# Fitting a nanobody to an ASCH domain

How do you grip a protein surface that mixes charged side chains, small hydrophobic patches and exposed backbone? Charges and backbone groups are already comfortable in water, so a binder that covers them must offer suitable partners in return. That is the problem posed by this site on an ASCH domain-containing protein.

The target sequence is: MNQKELIPNPEDRIMCVKVGKVKRENLYEMTRKYWKVDIIRARRATHVLAIVNGIVEEVYNPVDWKYTEDPKHIGRCEFLGVEDEHTTYIGKDVSAFYGKSQNPVKYINM

Our starting nanobody is: QVQLQESGGGLVQAGGSLRLSCAASGSVTNIYRAGWYRQAPGKQREFVAISLNDLIFYAGSVKGRFTISRDNAKNTVYLQMNSLEPEDTAVYYCNVLASGGGYWGQGTQVTVSA

This is the structural model for those sequences.
């Protein structure tokens, strides 16, 4: 099956997060925490894309971001969100947006 | 361009009620998310009640006591706060995420005395 490159809608403020190479249970919990990000920037995101092996596996709409209270992850952020049931992004390839970057977090339109 | 102004805060006894208002000045288009946040001394800002598209979310500590509503004719978001507790004491902020970006009000103090 050919995977098409992600074509972002211009109104969507997208945060992509790499959550691994193999899809695992509880993808929401893997995607929502614990990210070292600028919380002010993160709060402007309309879409968070869970990336598994370069492919969008799920899309969430963040409701709120906070600094995590877990002492093992001081300074990192987490969000509360819901699945985006109307998305067309699932299955799209985001590898070109990351290029050779080692950063698990990539922003699009923001 | 867009400015948000909260009002309706103040001092109230435990068990009382307050209604917060957040009025937007300027043109606000394509609102994605709007709601209320609060920050108590020594704590991080936390969400209270959020309208995201057609969905409404409440923090667990306020569910059943607080109600978010909106008057589109007045371009105003409200937070009705009932059965107030001393732990609700905080500065309350209005936030709007729209096509022009994210906007915050200056905050309004709510103090709940025992």
């Amino acid at each position: 099956m050919n995977q098409k490159e992600l074509i972002p809608n211009p109104e969507d403020r997208i945060m992509c997060v790499k959550v691994g190479k193999v899809k695992r249970e509880n993808l929401y919990e893997m995607t929502r925490k614990y990210w070292k990000v600028d919380i002010i920037r993160a709060r402007r995101a309309t879409h968070v894309l869970a990336i598994v092996n370069g492919i969008v596996e799920e899309v969430y709409n963040p409701v709120d971001w906070k600094y995590t209270e877990d002492p093992k992850h001081i300074g990192r952020c987490e969000f509360l969100g819901v699945e985006d049931e109307h998305t067309t992004y699932i299955g799209k390839d985001v590898s070109a947006f990351y290029g050779k970057s080692q950063n698990p977090v990539k922003y699009i339109n923001m | 361009q867009v400015q948000l102004q909260e009002s309706g805060g103040g001092l109230v006894q435990a068990g009382g009620s307050l209604r917060l208002s957040c009025a937007a000045s300027g043109s606000v288009t394509n609102i994605y998310r709007a709601g209320w946040y609060r920050q108590a001394p020594g704590k991080q800002r936390e969400f209270v009640a959020i309208s995201l598209n057609d969905l409404i979310f409440y923090a667990g500590s306020v569910k059943g006591r607080f109600t978010i509503s909106r008057d589109n004719a007045k371009n105003t978001v409200y937070l009705q706060m009932n059965s107030l507790e001393p732990e609700d004491t905080a500065v309350y902020y209005c936030n709007v995420l729209a096509s022009g970006g994210g906007y915050w009000g200056q905050g309004t103090q709510v103090t709940v005395s025992a």

Nothing here is measured experimentally; the structures and binding effects are all computational predictions. Residues are numbered sequentially along each chain, not by an antibody scheme.

At the start, the binder's first loop, CDR1, bonds to target backbone. CDR2 lies against the target's Val63 and Val82, while CDR3 meets its Arg13 and Arg44. Each mutant is built from, and compared with, the best design so far, which we call the baseline. Edits are always in the binder.

## CDR2 and the far end of CDR3

We begin with leucine 55 to arginine and glycine 102 to asparagine, which the model says strengthen the interface. In CDR2, Leu55 only grazes the target's Val82. Arginine, longer and positively charged, lies along the target's Glu85, forms a salt bridge with it and hydrogen-bonds to the backbone of Glu83. In CDR3, Asn102 merely brushes the target's Arg43 and Arg44.

Elsewhere, the binder's Tyr32 and Tyr37 gain hydrogen bonds, while its Arg33 loses one. Arg55 looks the likelier contributor, but the edits arrive together. Both enter the baseline.

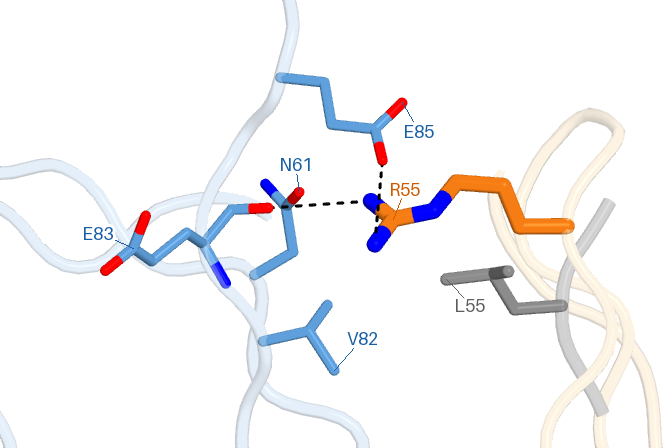
Leucine 55 to arginine near the target's Val82, Glu83 and Glu85, with the old side chain gray, the new one orange and target residues blue. Each close-up shows one of several predicted models, with close polar atoms joined by dashes; the text follows the consensus of the predictions, so the two can differ.

## The loops facing Arg13, Thr46 and Val63

With leucine 52 to serine and serine 99 to tryptophan, predicted affinity falls sharply. Leu52, in CDR2, rests against the target's Asn61, and Ser99, in CDR3, just reaches its Arg13. The mutant has no reliable placement, so we can only suspect lost packing at one position or excess bulk at the other.

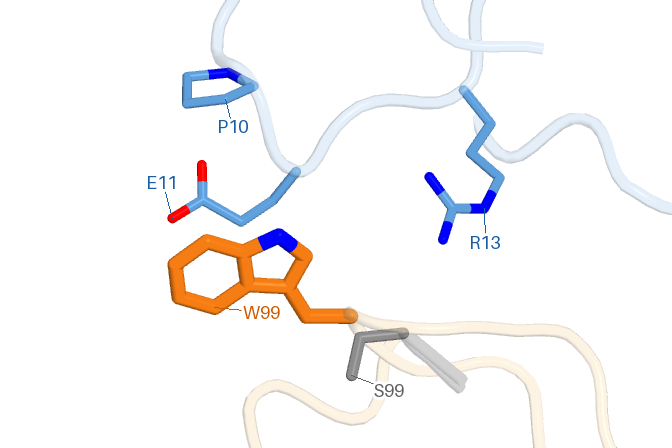
Serine 99 to tryptophan beside the target's Pro10, Glu11 and Arg13.

Now take tyrosine 32 to phenylalanine and arginine 33 to tyrosine, both in CDR1. Against the baseline, the modelled hold is far looser. Tyr32 hydrogen-bonds to the target's Asn61 and Thr46 backbone; Arg33 bonds to its Pro62 backbone and covers Val63. Phenylalanine lacks the hydroxyl, and tyrosine cannot copy arginine's flexible reach. Either loss might explain why the model cannot dock this mutant convincingly.

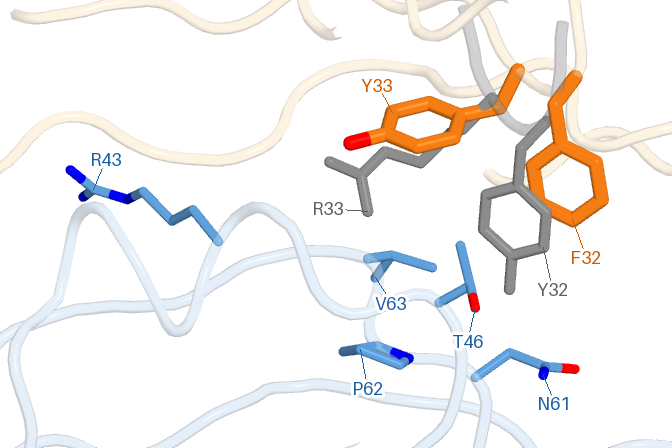
Tyrosine 32 to phenylalanine and arginine 33 to tyrosine, laid onto the baseline pose near the target's Thr46, Asn61, Pro62 and Val63.

The CDR3 mutant with leucine 97 to phenylalanine and alanine 98 to arginine is predicted to be strongly affinity-reducing. Where Leu97 lightly skirts several target residues, the ring presses against Arg44 and Thr46. But Arg98 finds no lasting partner and loses alanine's backbone bond to the target's Arg13, perhaps because the two positive charges repel. The binder's Arg33 also leaves the target's Val63.

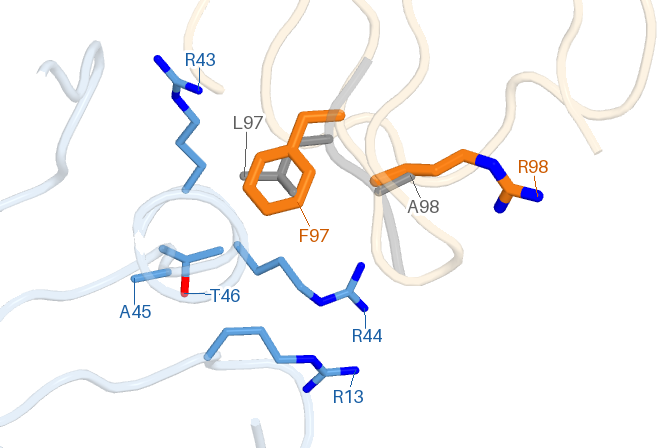
Leucine 97 to phenylalanine and alanine 98 to arginine, with the target's Arg13, Arg44 and Thr46.

Arginine 33 to tryptophan with leucine 97 to glutamate makes the binder far less sticky in the model. A rigid ring replaces the side chain that reaches the target's Pro62 and Val63. Glutamate might seem suited to the target arginines around position 97, but no trustworthy complex emerges in which to check.

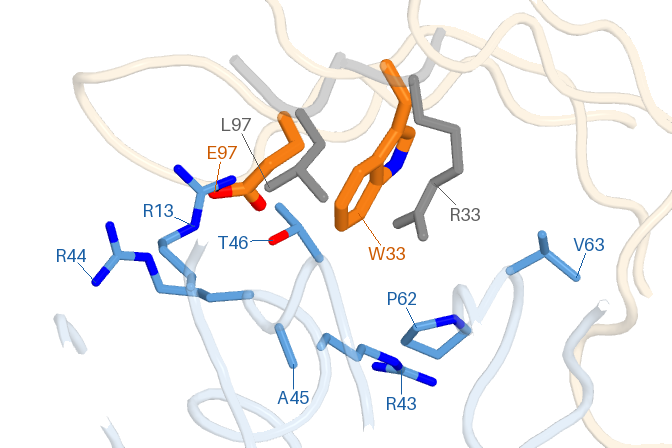
Leucine 97 to glutamate and arginine 33 to tryptophan, with the target's Arg13, Arg43, Arg44, Pro62 and Val63.

## Position 55 at the acidic edge

Next come arginine 55 to phenylalanine and asparagine 102 to leucine, and the model says the interface weakens. Phe55 makes no persistent contact, giving up the bonds to the target's Glu83 and Glu85. Leu102 does settle against the target's Arg43 and Arg44, but the binder's Tyr32 and Phe47 each lose a hydrogen bond. The added packing apparently cannot repay the lost polar contacts.

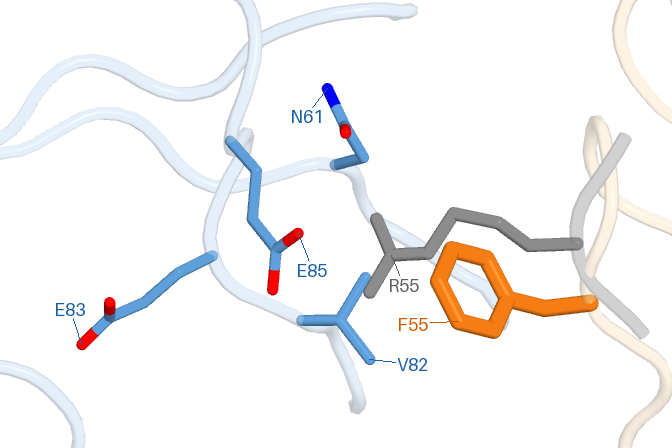
Arginine 55 to phenylalanine near the target's Val82, Glu83 and Glu85.

As a result of arginine 55 to glycine and leucine 97 to asparagine, computed affinity drops steeply. Glycine has no side chain to offer the target's Glu85, and asparagine makes a hydrophobic CDR3 position polar. The binding geometry becomes uncertain, and we cannot divide the blame.

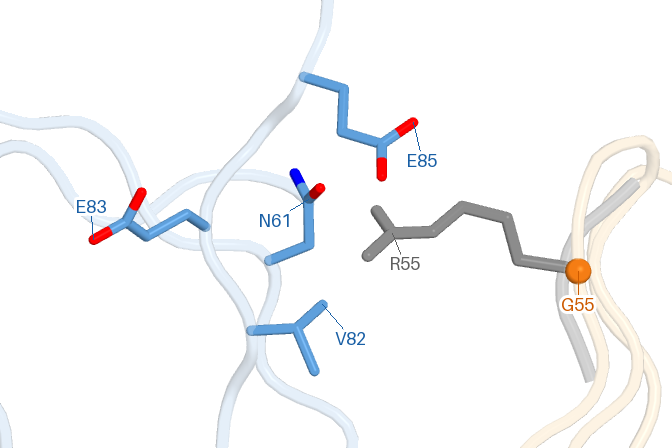
Arginine 55 to glycine, laid onto the baseline pose by the target's Glu83 and Glu85.

With arginine 55 to asparagine and serine 99 to aspartate, the predicted grip is much looser than the baseline's. Asparagine can hydrogen-bond, but lacks the length and charge that suit the target's Glu85. Aspartate adds a negative charge where serine grazes the target's Arg13, though the target's Glu11 is also nearby. The model finds no dependable orientation, so these remain possible reasons only.

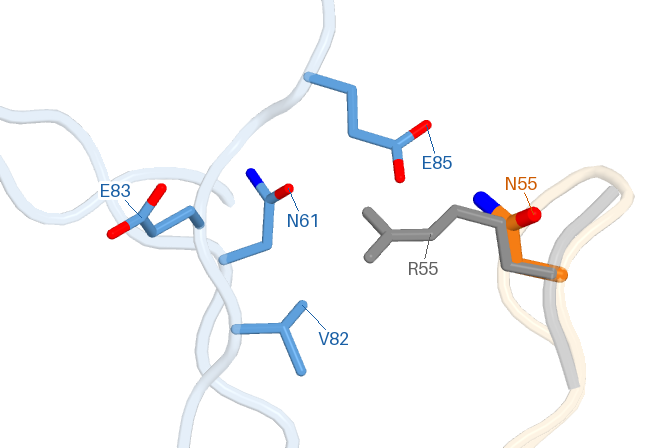
Arginine 55 to asparagine, laid onto the baseline pose by the target's Glu83 and Glu85.

## CDR3 and the hydrophobic face of CDR2

The mutant with leucine 52 to phenylalanine and leucine 97 to isoleucine is computed to be strongly affinity-reducing. Both positions stay hydrophobic, yet the complex is too uncertain to read. Shape may be the issue: the ring is bulkier than the leucine beside the target's Asn61, and isoleucine branches closer to the backbone.

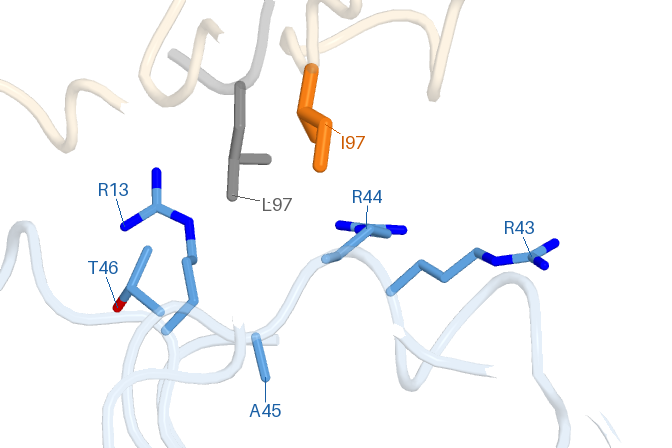
Leucine 97 to isoleucine among the target's Arg13, Arg43, Arg44, Ala45 and Thr46.

Leucine 97 to isoleucine, now with serine 99 to asparagine, leaves the modelled binder much less sticky. Ile97 nestles against the target's Thr46, and Asn99 brushes its Glu11 instead of Arg13. The binder's Arg33 slips off the target's Val63, but other contacts appear, so the contacts do not explain so large a decline.

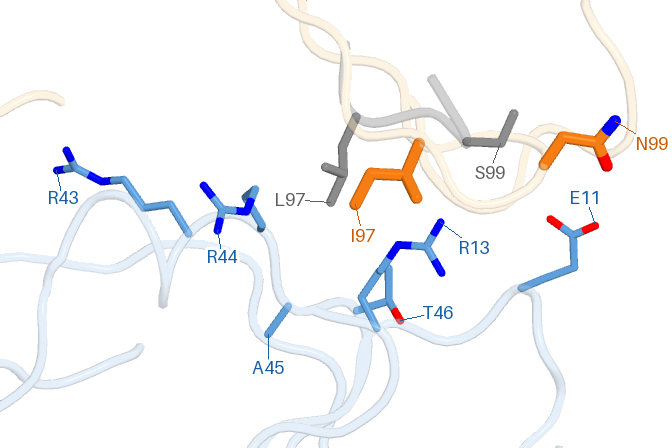
Leucine 97 to isoleucine and serine 99 to asparagine, with the target's Glu11, Arg13 and Thr46.

For leucine 52 to valine with alanine 98 to leucine, the model reports a greatly weakened interface. The shorter valine hardly reaches the target's Asn61, and Leu98 loses the backbone bond to its Arg13. Since uncharged leucine loses that bond just as arginine does, size may matter more than charge at position 98.

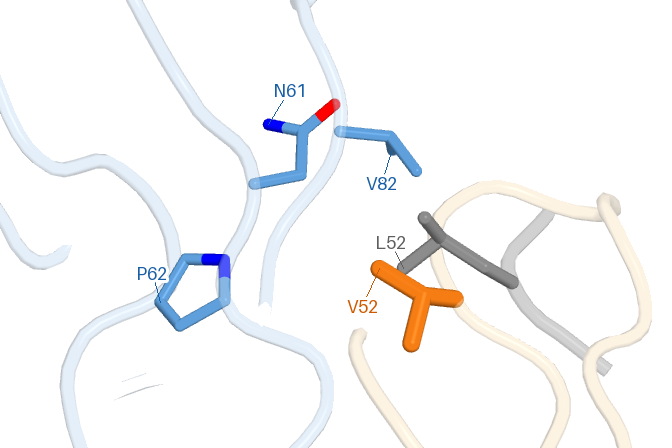
Leucine 52 to valine near the target's Asn61, Pro62 and Val82.

After phenylalanine 57 to valine and alanine 98 to proline, predicted affinity decreases. Compact proline keeps the backbone bond to the target's Arg13, and the binder's Gly101 adds another. In CDR2, however, valine only skims the target's Val82, which the ring had covered, and the binder's Arg33 leaves Val63. Lost hydrophobic contact is a plausible cause, even though the binder's Arg55 now leans on Val82.

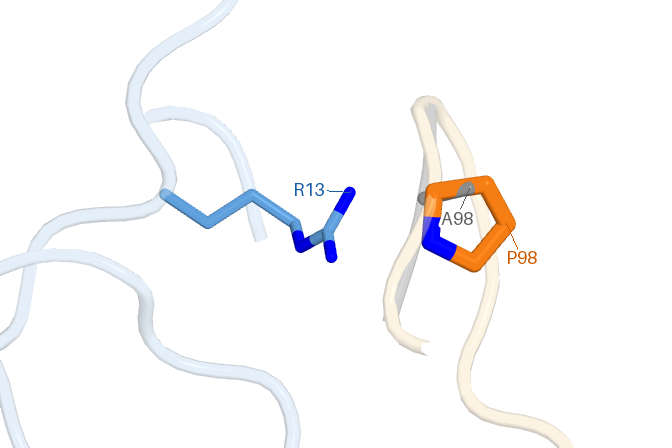
Alanine 98 to proline beside the target's Arg13.

With phenylalanine 57 to tryptophan and asparagine 102 to glutamine, the expected hold is far looser than the baseline's. Trp57 still lies against the target's Val82, and Gln102 stays at the fringe of its Arg43 and Arg44. The binder's Arg55 no longer lies along the target's Glu85, perhaps nudged by the larger ring, but that hardly accounts for the size of the drop.

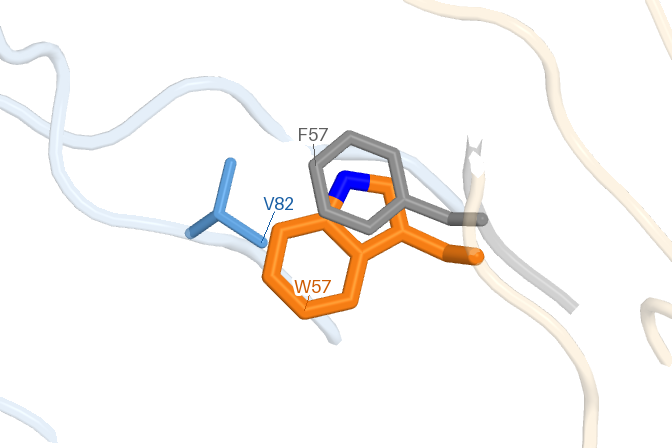
Phenylalanine 57 to tryptophan beside the target's Val82.

The mutant with leucine 97 to aspartate and serine 99 to glutamate is predicted to be strongly affinity-reducing. Light contacts become salt bridges, Asp97 with the target's Arg43 and Glu99 with its Arg13. But the whole binder shifts. Its Tyr32 abandons the target's Thr46 and Asn61, and its Arg33 ends up near the like-charged Arg43. The salt bridges seem to come at the expense of CDR1's fit.

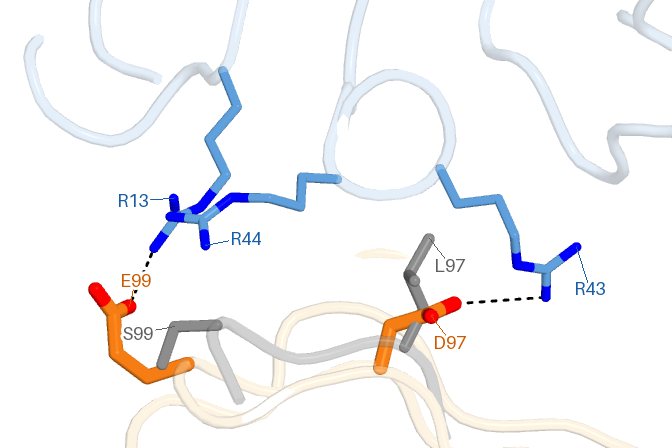
Leucine 97 to aspartate and serine 99 to glutamate by the target's Arg13, Arg43 and Arg44, with the old binder laid onto the new pose.

Leucine 52 to valine with phenylalanine 57 to tyrosine renders the binder less sticky in the prediction. Tyr57 preserves the ring's contact with the target's Val82, whereas Val52 again falls short of a snug fit with its Asn61. That points toward the valine, although the added hydroxyl could also carry a cost.

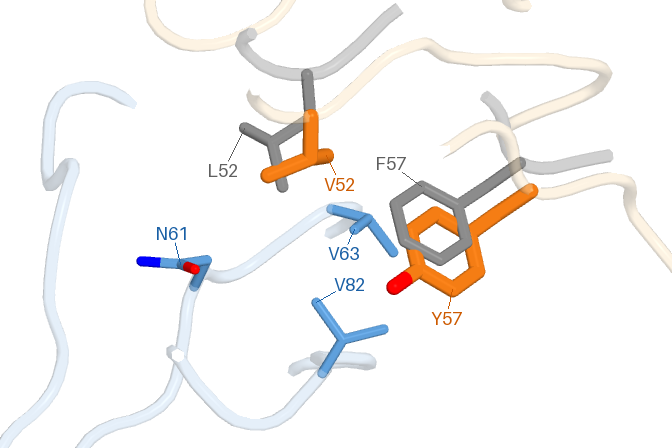
Leucine 52 to valine and phenylalanine 57 to tyrosine, with the target's Asn61, Val63 and Val82.

Serine 99 to proline with glycine 100 to serine strengthens the interface, the model says. Where Ser99 only grazes the target's Arg13, Pro99 rests against Glu11 and bonds through its backbone to Arg13 and Arg44. Position 100, previously out of contact, now brushes Arg44. The binder's Asn30 also engages the target's Glu11, and its Leu97 settles against Thr46.

Adding proline and removing glycine both restrict a backbone, so together they may hold CDR3 in a useful shape. Both edits are kept.

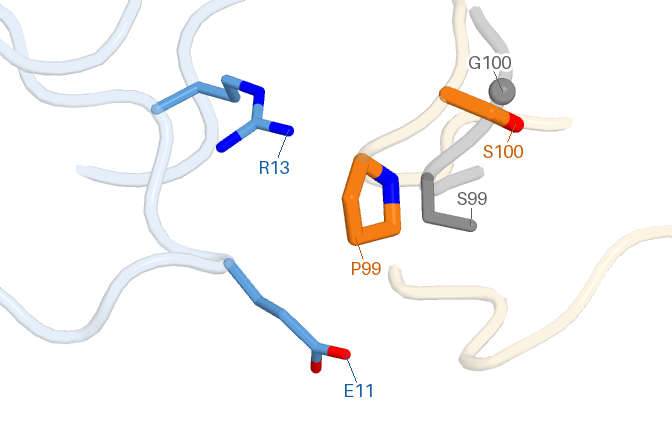
Serine 99 to proline and glycine 100 to serine, with the target's Glu11 and Arg13.

## What this target asks of a binder

The best design carries Arg55, Pro99, Ser100 and Asn102. Its modelled interface is confident, and it is predicted to bind far better than the starting nanobody.

Its sequence is: QVQLQESGGGLVQAGGSLRLSCAASGSVTNIYRAGWYRQAPGKQREFVAISLNDRIFYAGSVKGRFTISRDNAKNTVYLQMNSLEPEDTAVYYCNVLAPSGNYWGQGTQVTVSA

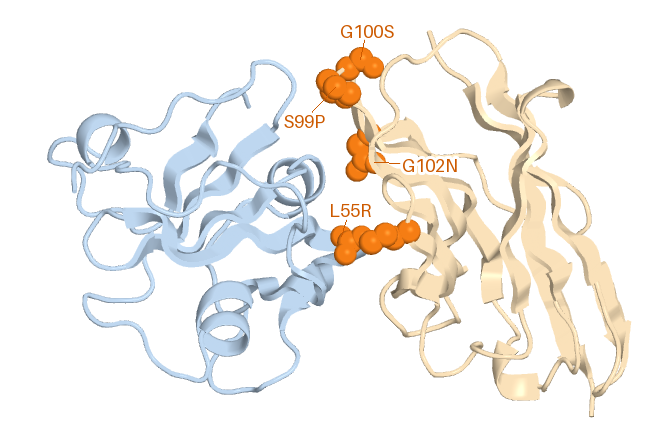
The final complex, with the target pale blue, the binder pale orange and side chains that differ from the start as orange spheres.

Because the edits come in pairs, the lessons for single positions are inferences. The predictions favor a long, positive side chain at binder position 55, facing the target's Glu83 and Glu85. They favor keeping Tyr32 and Arg33 to bond with the target's Thr46, Asn61 and Pro62, along with Leu52 against its Asn61 and Phe57 against its Val82. The unedited framework residues Tyr37, Gln44 and Phe47 hold the target strand from Val63 to Tyr67.

In CDR3, the predictions favor leucine at 97, a small residue at 98, and proline followed by serine at 99 and 100, meeting the target's Arg13 and Arg44 through backbone bonds. They disfavor bulk at 98, resizing the hydrophobic residues at 52 and 57, and placing acids at 97 and 99 simply because target arginines are near.